The site on this bacterial Thoeris protein, a ThsB TIR-like domain, poses a mixed chemical problem. Aromatic and other nonpolar side chains lie among acidic and basic ones, next to a strand with backbone groups available for hydrogen bonding. A 63-residue minibinder has to cover the greasy parts without leaving polar groups stranded.

Target sequence: MAYRNKTYVIFDGDNDMWAYARMKGWKALKNIDFNFIDAHDLKPLTKQAKSEDYIKGRLSERLKNAKQVIVLVGEKTKNLYRFVRWEIQQSINLDLPIVVANLNKEREIDGVLCPAILKGANAMHISFRMKMIKHALDDWPPYYKSSVDKSESNNWRYKESVYKNLGLND

Starting binder: SLYEFMRERGIKARTVSEAIEGLAEEVRRGRLSGRERREVERWIRDLERVLRRKMREIIEPPE

The two are predicted to dock like this:
């Protein structure tokens, strides 16, 4: 199958790189084109390219090419106002389907750790589990685009039976 | 006939979403006649309808 789903990944690059690396290494997710842009890696060779506006321009170019977004929520994610919060805002403005994976394995929105901008943003909140991420990234984006009314302001979740059927009630 | 088309084109799908993806890729490749393209697009819409029914049964807003 030659399916390519350009998926923009948003997370705390300082504390949660382990989670991104794990996600990229999972065999079930090998057909997903994960696109993460570490702002530290965007430091160009010219002096003019060190500005925050330049970095945001480069992130915006990559985000405009994405078909869906996954946000990895860890302990410090909500405190990252410069780039992470901005990336989430742009994702919402572009009407991109957003999946939120809780690194602490919470199966719904984490009221303490979730970045405030995602509350009521019609994102799908899931546990950071391989089979659940694959399930959500397969099904949520087409459903979001065809069926979710933009006047709604929900924090979507899957019923517990989905996790059971995937064998995740260990 | 949908099943036969997928077999002929080597589209291996275990889920409705995978079938939608495979069919959409065939449309993007641009190798379909006008009749074939319309038929594949109709199948995609039908599968999307199935996906919506499935999703509405398994997702929810929290209180």
């Amino acid at each position: 199958m030659a399916y390519r789903n350009k998926t923009y990944v948003i997370f705390d690059g300082d504390n949660d790189m382990w989670a991104y690396a794990r996600m990229k290494g999972w065999k079930a997710l090998k057909n997903i084109d994960f696109n993460f842009i570490d702002a530290h890696d965007l430091k160009p060779l010219t002096k003019q390219a060190k500005s925050e506006d330049y970095i945001k321009g480069r992130l915006s170019e990559r985000l405009k090419n994405a078909k869906q977004v996954i946000v990895l929520v860890g302990e410090k994610t909500k405190n990252l106002y410069r780039f992470v919060r901005w990336e989430i805002q742009q994702s919402i403005n572009l009407d991109l389907p957003i999946v939120v994976a809780n690194l602490n394995k919470e199966r719904e929105i984490d009221g303490v750790l979730c970045p405030a901008i995602l509350k009521g943003a019609n994102a799908m909140h899931i546990s950071f589990r391989m089979k659940m991420i694959k399930h959500a990234l397969d099904d949520w984006p087409p459903y979001y685009k065809s069926s979710v009314d933009k006047s709604e302001s929900n924090n979507w979740r899957y019923k517990e039976s989905v996790y059971k059927n995937l064998g995740l009630n260990d | 006939s949908l099943y036969e088309f997928m077999r002929e084109r080597g589209i291996k799908a275990r889920t409705v979403s995978e079938a939608i993806e495979g069919l959409a890729e065939e449309v993007r490749r641009g190798r379909l006649s006008g009749r074939e393209r319309r038929e594949v697009e109709r199948w995609i819409r039908d599968l999307e309808r199935v996906l919506r029914r499935k999703m509405r049964e398994i997702i929810e807003p929290p209180e």

All structures and binding outcomes here come from a prediction model, and none is measured. Each variant is built on the current lead, and its edits are carried forward only if it replaces that lead. Edited residues always belong to the binder, and their contact partners to the target.

## Variant 1

Met55, in helix 3, rests against target Asp139, Trp140, Tyr143 and Tyr158. On the binder's strand, Glu60 pairs with Arg157 through backbone and charge, and Pro61 touches Asn154 and Trp156. What do Met55Leu, Glu60Asp and Pro61Glu do?

They bring a large predicted loss, with no reliable placement of the binder. Branched leucine may fit the aromatic patch poorly, but the edits cannot be separated.

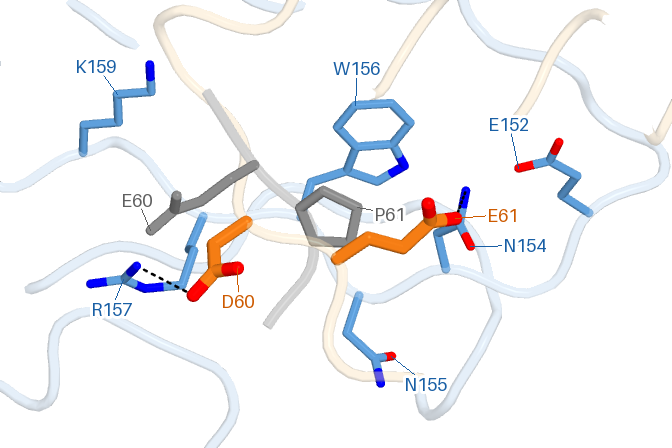
Glu60Asp and Pro61Glu near target Trp156 and Arg157, with old side chains gray, new ones orange and target residues blue. Throughout, dashed lines are the polar contacts of just the one model drawn; only those that persist from model to model count as bonds in the text.

## Variant 2

Glu21 in helix 2 grazes target Tyr3 and Arg4, Pro61 lies against Asn154 and Trp156, and Pro62 against Asn155. How do Glu21Met, Pro61Lys and Pro62Ala fare?

The result is a predicted gain and becomes the current lead. Lys61 keeps the old contacts and adds a salt bridge to target Glu152, while Met21 makes only glancing contact. Ala62 forms a backbone hydrogen bond with Asn155, plausibly because alanine has the amide hydrogen that proline lacks.

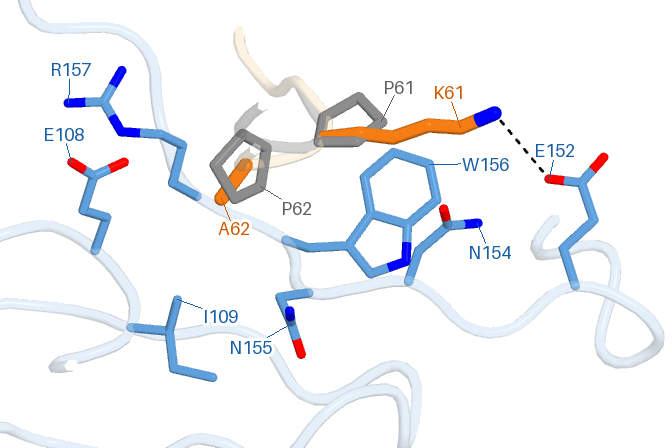
Pro61Lys and Pro62Ala beside target Glu152, Asn155 and Trp156.

## Variant 3

Glu25 in helix 2 touches target Tyr3, the strand's Ile59 nestles among Met124, Tyr143, Trp156 and Tyr158, and Glu60 pairs with Arg157. What follows from Glu25Arg, Ile59Ala and Glu60Asp?

Binding is far less likely, by the model, which finds no convincing pose. Alanine probably leaves the nonpolar pocket underfilled, though the other edits may contribute.

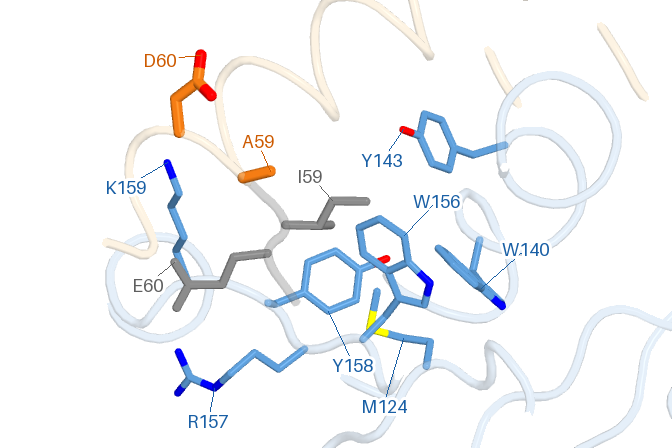
Ile59Ala and Glu60Asp overlaid on the earlier pose, near target Tyr143, Trp156 and Arg157.

## Variant 4

Ile20 in helix 2 brushes target Pro142, while Arg52 in helix 3 lies against Tyr143 and hydrogen-bonds to Ser147. What is the effect of Ile20Met with Arg52Leu?

The pair is predicted to be very harmful, leaving the binder's position uncertain. Leucine's side chain cannot hydrogen-bond to the serine, which may be part of the cost.

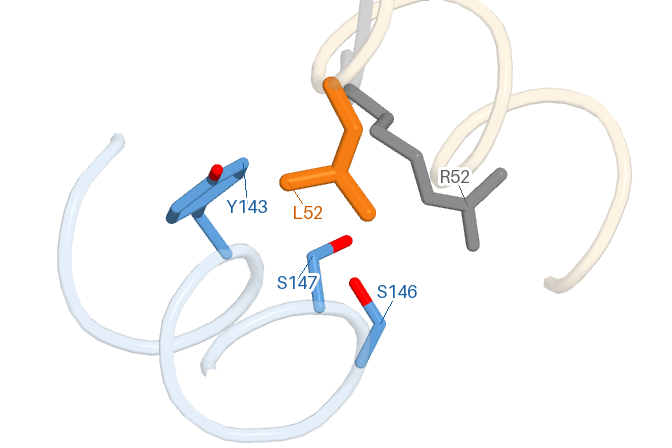
Arg52Leu overlaid on the earlier pose, near target Tyr143 and Ser147.

## Variant 5

Glu57, late in helix 3, makes a backbone hydrogen bond to target Lys159, and Glu60 forms a salt bridge with Arg157. What happens with Glu57Gly and Glu60Asp?

This variant is predicted to bind better and takes over as the current lead. Both interactions survive, and binder Ala62 now reaches target Glu108. Glycine may ease the turn from helix to strand. Asp60, present in two earlier losses, is evidently acceptable, at least alongside Gly57.

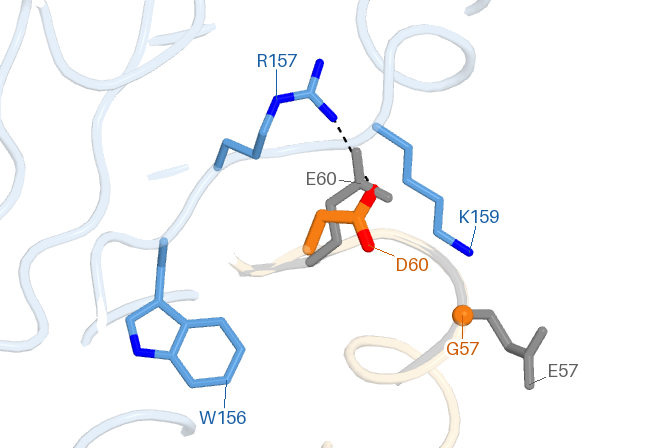
Glu57Gly and Glu60Asp near target Arg157 and Lys159.

## Variant 6

Ser17 in helix 2 hydrogen-bonds to target Asp139 and the backbone of Asp138, and the terminal Glu63 skims Ile109 and Asn155. How does the model treat Ser17Arg with Glu63Leu?

It predicts a large loss and cannot settle on a pose. Arginine complements the nearby acids in charge, but may be too bulky for serine's place.

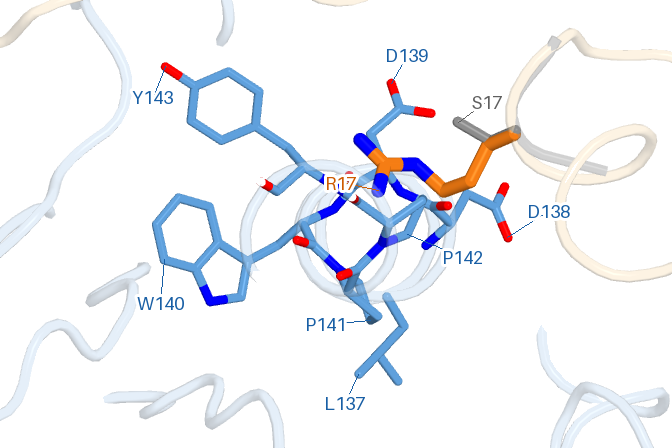
Ser17Arg overlaid on the earlier pose, near target Asp138 and Asp139.

## Variant 7

In helix 2, Glu25 touches target Tyr3 and forms a salt bridge with Lys67, while Arg28 sits near that lysine's like charge. Ile59 occupies the aromatic pocket. Where do Glu25Asp, Arg28Ser and Ile59Val lead?

They give a predicted loss. Asp25 hardly reaches Lys67, Ser28 makes no lasting contact, and Val59 misses Tyr143. Shorter reach seems to outweigh any relief from repulsion.

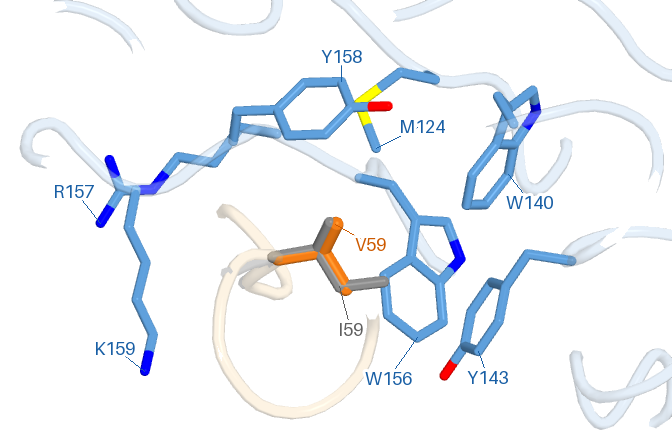
Ile59Val among target Met124, Tyr143, Trp156 and Tyr158.

## Variant 8

Ser17 hydrogen-bonds to target Asp139, and Asp60 pairs its charge with Arg157. What comes of Ser17Asp and Asp60Asn?

A large predicted loss follows, without a trustworthy pose. Either edit could explain it, since one brings an acid up to the target's acids and the other removes a salt bridge's negative charge.

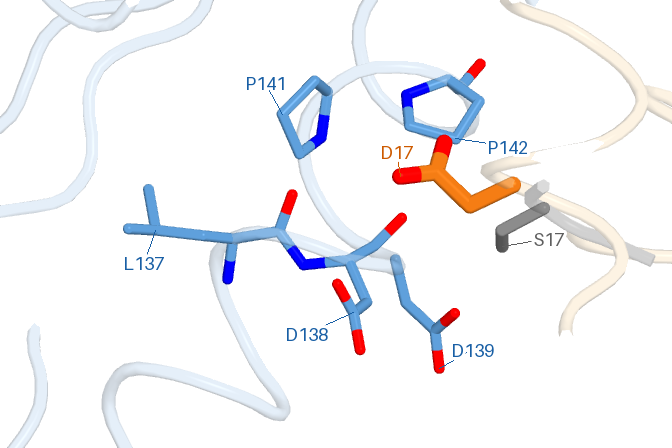
Ser17Asp overlaid on the earlier pose, near target Asp138 and Asp139.

## Variant 9

Glu25 and Arg28 lie near target Lys67, and Glu48 in helix 3 touches Ser146. How do the nonpolar replacements Glu25Leu, Arg28Met and Glu48Met perform?

They are predicted to be harmful. Leu25 touches Tyr3 but cannot form the salt bridge, Met28 has no stable partner, and Met48 only grazes the target. Binder Arg52 also loses its bond to Ser147, so polar contacts appear to be surrendered for little extra packing.

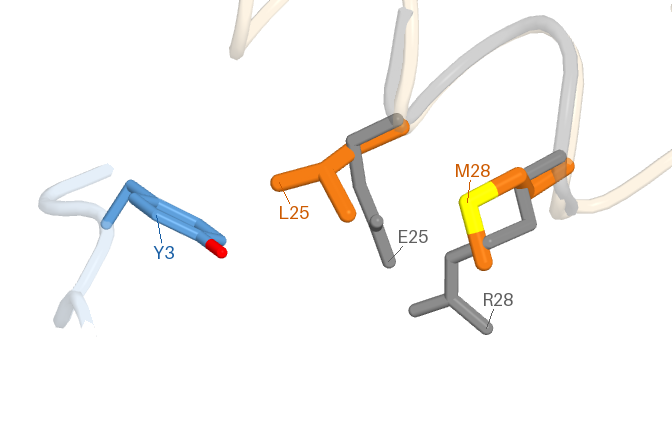
Glu25Leu and Arg28Met near target Tyr3, with the old binder overlaid on the new pose.

## Variant 10

Glu48 rests on target Ser146, and Ile59 sits in the aromatic pocket. What do Glu48Lys and Ile59Val change?

By the model, this variant is much less likely to bind. Lys48 loses hold of the target, and binder Glu25 parts from Lys67, although binder Glu18 gains a salt bridge to Lys134. Val59 keeps its neighbors, Tyr143 included, but may fill the space less snugly.

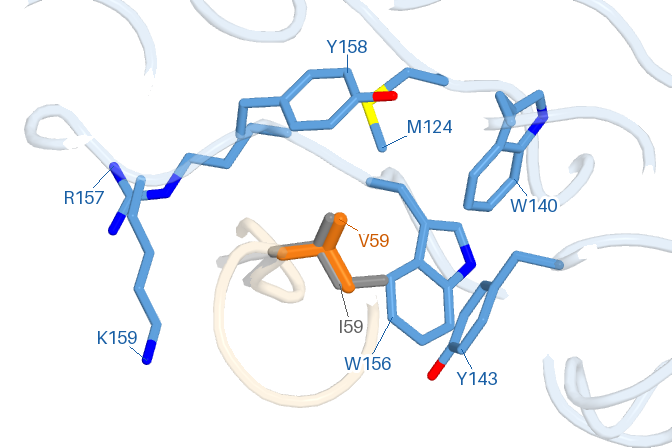
Ile59Val beside target Tyr143, Trp156 and Tyr158.

## Variant 11

Gly22 and Arg29 in helix 2 have no persistent target partners, while Ile59 contacts the aromatic pocket. What results from Gly22Ala, Arg29Trp and Ile59Val?

The predicted loss is large. Ala22 and Trp29 find no partners, Val59 misses Tyr143, and binder Ala62 leaves Glu108. Valine's recurrence in losses suggests that it is too small, though it is never tested alone.

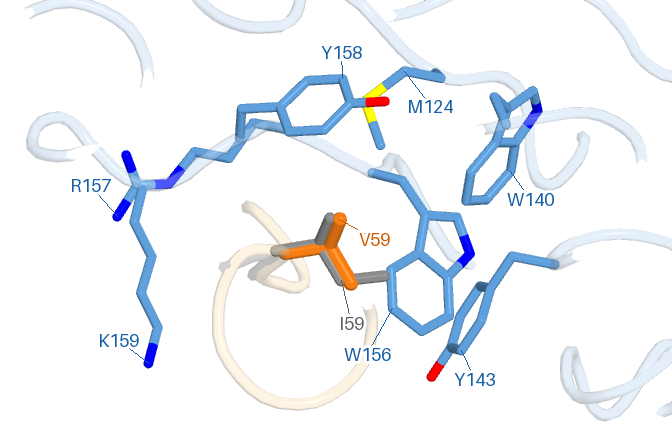
Ile59Val near target Met124, Tyr143 and Trp156.

## Variant 12

Gly57 bonds through its backbone to target Lys159, and Ala62 touches Glu108 and Arg157 while pairing with Asn155. What about Gly57Glu with Ala62Ile?

The model finds this much worse for binding and offers no dependable pose. Isoleucine may crowd the end of the strand, or Asp60 may need glycine at 57.

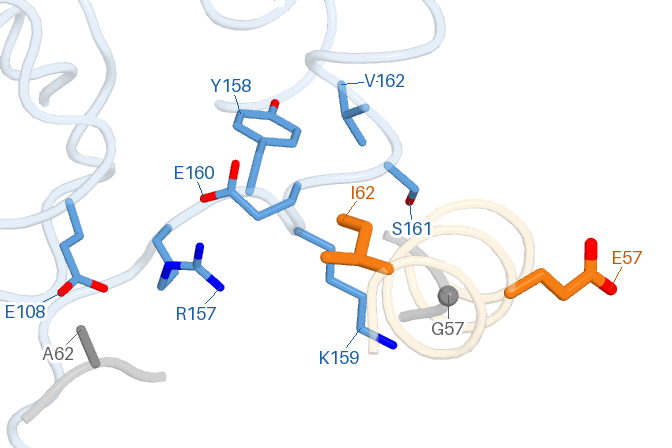
Gly57Glu and Ala62Ile overlaid on the earlier pose, near target Glu108, Arg157 and Lys159.

## Variant 13

Glu25 pairs with target Lys67, and Leu51 in helix 3 covers Asp139, Pro142 and Tyr143. How do Glu25Trp and Leu51Ile turn out?

Together they produce a large predicted loss. Trp25 touches Ala2 with no salt bridge, and Ile51 loses Asp139. Both the missing charge and isoleucine's branching close to the backbone could matter.

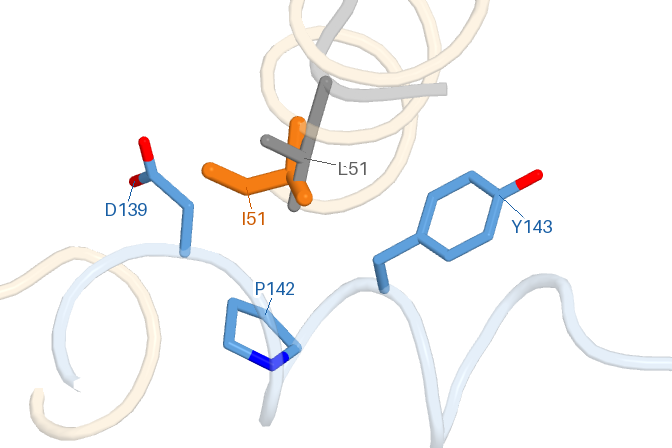
Leu51Ile beside target Asp139, Pro142 and Tyr143.

## Variant 14

Ile20 lightly touches target Pro142, and Lys54 in helix 3 forms a salt bridge with Asp139. What is the verdict on Ile20Tyr with Lys54Asn?

Binding becomes less likely, by the model. Tyr20 lies against Pro142 and Ser146, but Asn54 has no lasting partner, and binder Leu51 slips off Asp139 and Tyr143. The added ring apparently fails to repay these losses.

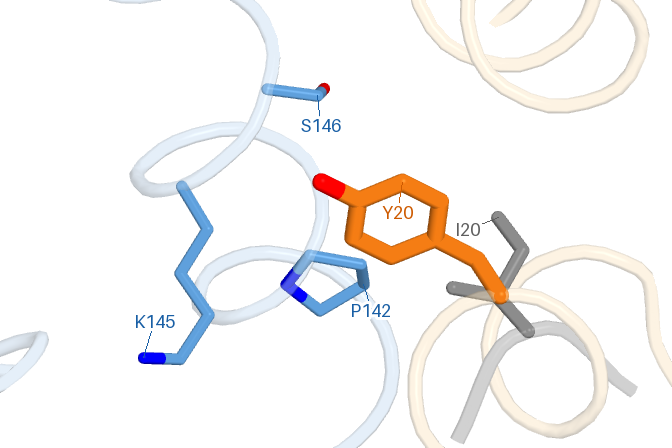
Ile20Tyr near target Pro142, Lys145 and Ser146.

## Variant 15

Glu48 touches target Ser146. Ile58, ending helix 3, lies against Tyr158 and Val162 and pairs its backbone with Lys159. What do Glu48Val and Ile58Glu bring?

They are predicted to be helpful, and this becomes the current lead. Val48 stays on Ser146, and binder Arg52 gains a bond to that serine's backbone. Glu58 keeps isoleucine's contacts and adds a hydrogen bond to His135. These bonds may outweigh Glu58's closeness to acidic Asp139 and a few contacts lost elsewhere.

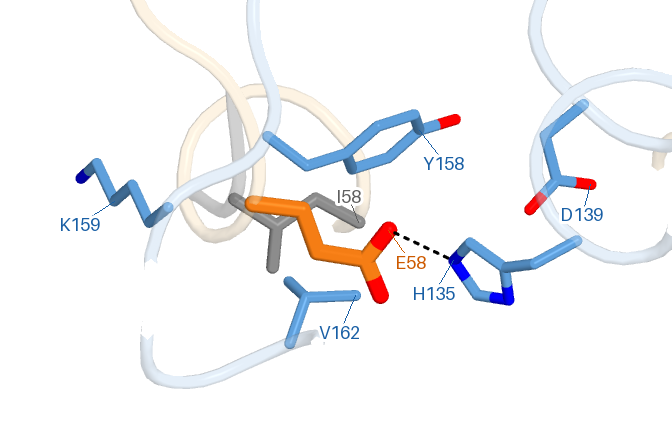
Ile58Glu near target His135, Asp139 and Tyr158.

## Variant 16

Arg52 hydrogen-bonds to target Ser146 and Ser147, and Ile59 fills the aromatic pocket. What happens under Arg52Asn and Ile59Glu?

The model predicts a large loss. The binder adopts a different pose, with Asn52 bonding to target Arg22 and Glu59 to target Lys105. The cost of burying a charge in the original pocket could explain the move.

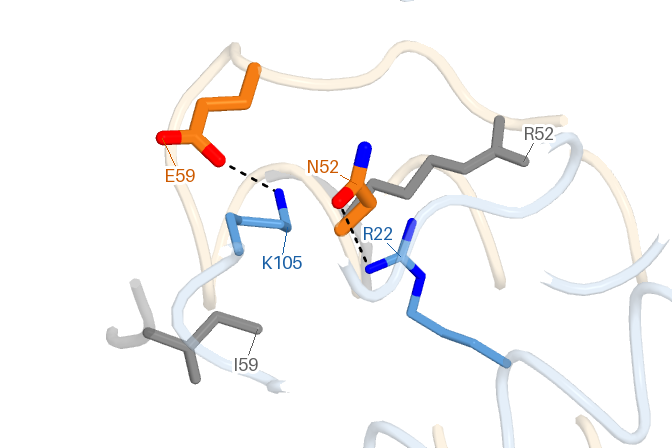
Arg52Asn and Ile59Glu near target Arg22 and Lys105, with the old binder overlaid on the new pose.

## Variant 17

Arg14, in a loop, has no regular target contact, and Arg56 in helix 3 just brushes Lys159. What do Arg14Gln and Arg56Lys do?

They are predicted to be harmless but no improvement, so the current lead stays. Gln14 remains unengaged and Lys56 still brushes Lys159, as suits peripheral positions.

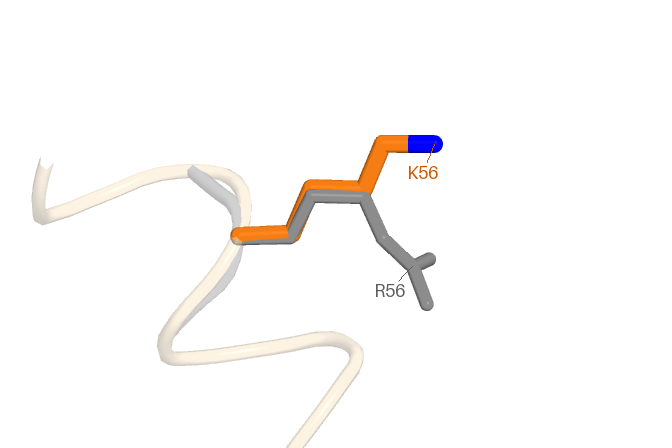
Arg56Lys, with no target residue close enough to draw.

## Variant 18

Lys12, in a loop, grazes target Met1, and Ile20 now rests on Pro142. How do Lys12Gln and Ile20Leu compare?

The outcome is a large predicted loss. Gln12 skims Met1 and Ala2, and Leu20 keeps Pro142, so their own contacts do not explain it. Elsewhere, binder Glu25 loses Lys67 and binder Met55 loses Asp139 and Trp140, suggesting that the helices shift.

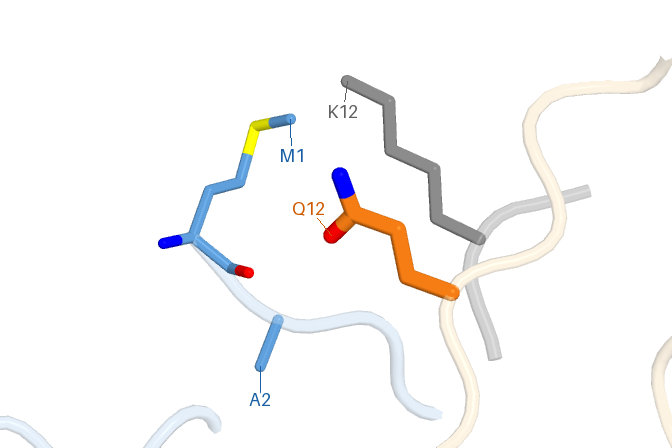
Lys12Gln near target Met1 and Ala2.

## Variant 19

Ser17 bonds to target Asp139, Val48 touches Ser146, and Ile59 occupies the pocket. What follows from Ser17Arg, Val48Leu and Ile59Tyr?

The variant is far less likely to bind, by the model, and has no credible pose. Each replacement is larger, so crowding is plausible, though no single edit can be blamed.

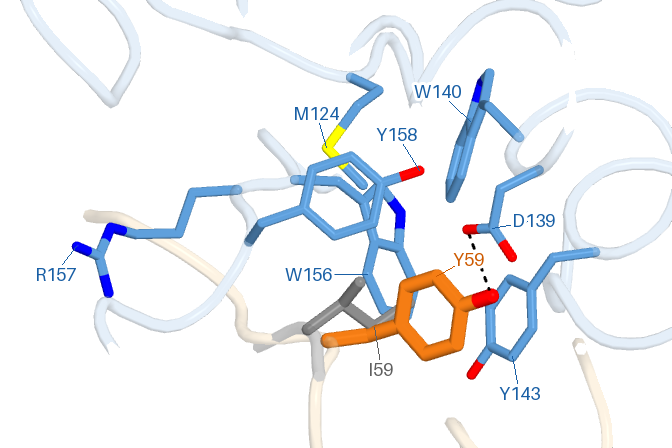
Ile59Tyr overlaid on the earlier pose, among target Met124, Tyr143, Trp156 and Tyr158.

## The resulting design

The best design is variant 15, which carries Glu21Met, Glu48Val, Glu57Gly, Ile58Glu, Glu60Asp, Pro61Lys and Pro62Ala. It is predicted to bind far better than the start, with a confidently modelled interface.

Final binder: SLYEFMRERGIKARTVSEAIMGLAEEVRRGRLSGRERREVERWIRDLVRVLRRKMRGEIDKAE

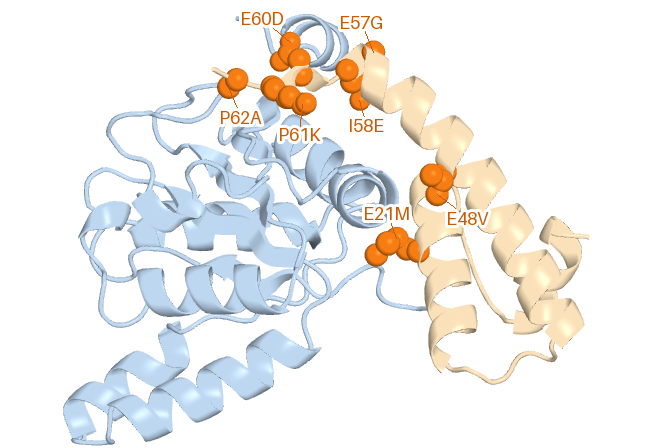
The final complex, with the target pale blue, the binder pale orange and side chains that differ from the start as orange spheres.

Because the edits come in groups, each position's preference is an inference. The predictions favor isoleucine at binder position 59, in the target pocket of Met124, Tyr143, Trp156 and Tyr158, with Leu51 and Met55 covering the neighboring helix. They favor a binder strand that pairs its backbone with the target's, following Gly57, with an acid at 60 for Arg157, lysine at 61 for Glu152 and a small alanine at 62.

Around this core, the model prefers binder Ser17 and Lys54 facing target Asp139, Glu25 reaching Lys67, Arg52 bonding to Ser146 and Ser147, and Glu58 reaching His135. Binder Ile20 and Met21 against target Pro142, and Val48 against Ser146, add nonpolar contact. The changes to avoid, by these predictions, are a smaller, bulkier or charged residue at 59, a large or acidic one at 17, and giving up the rim's salt bridges and hydrogen bonds for nonpolar bulk.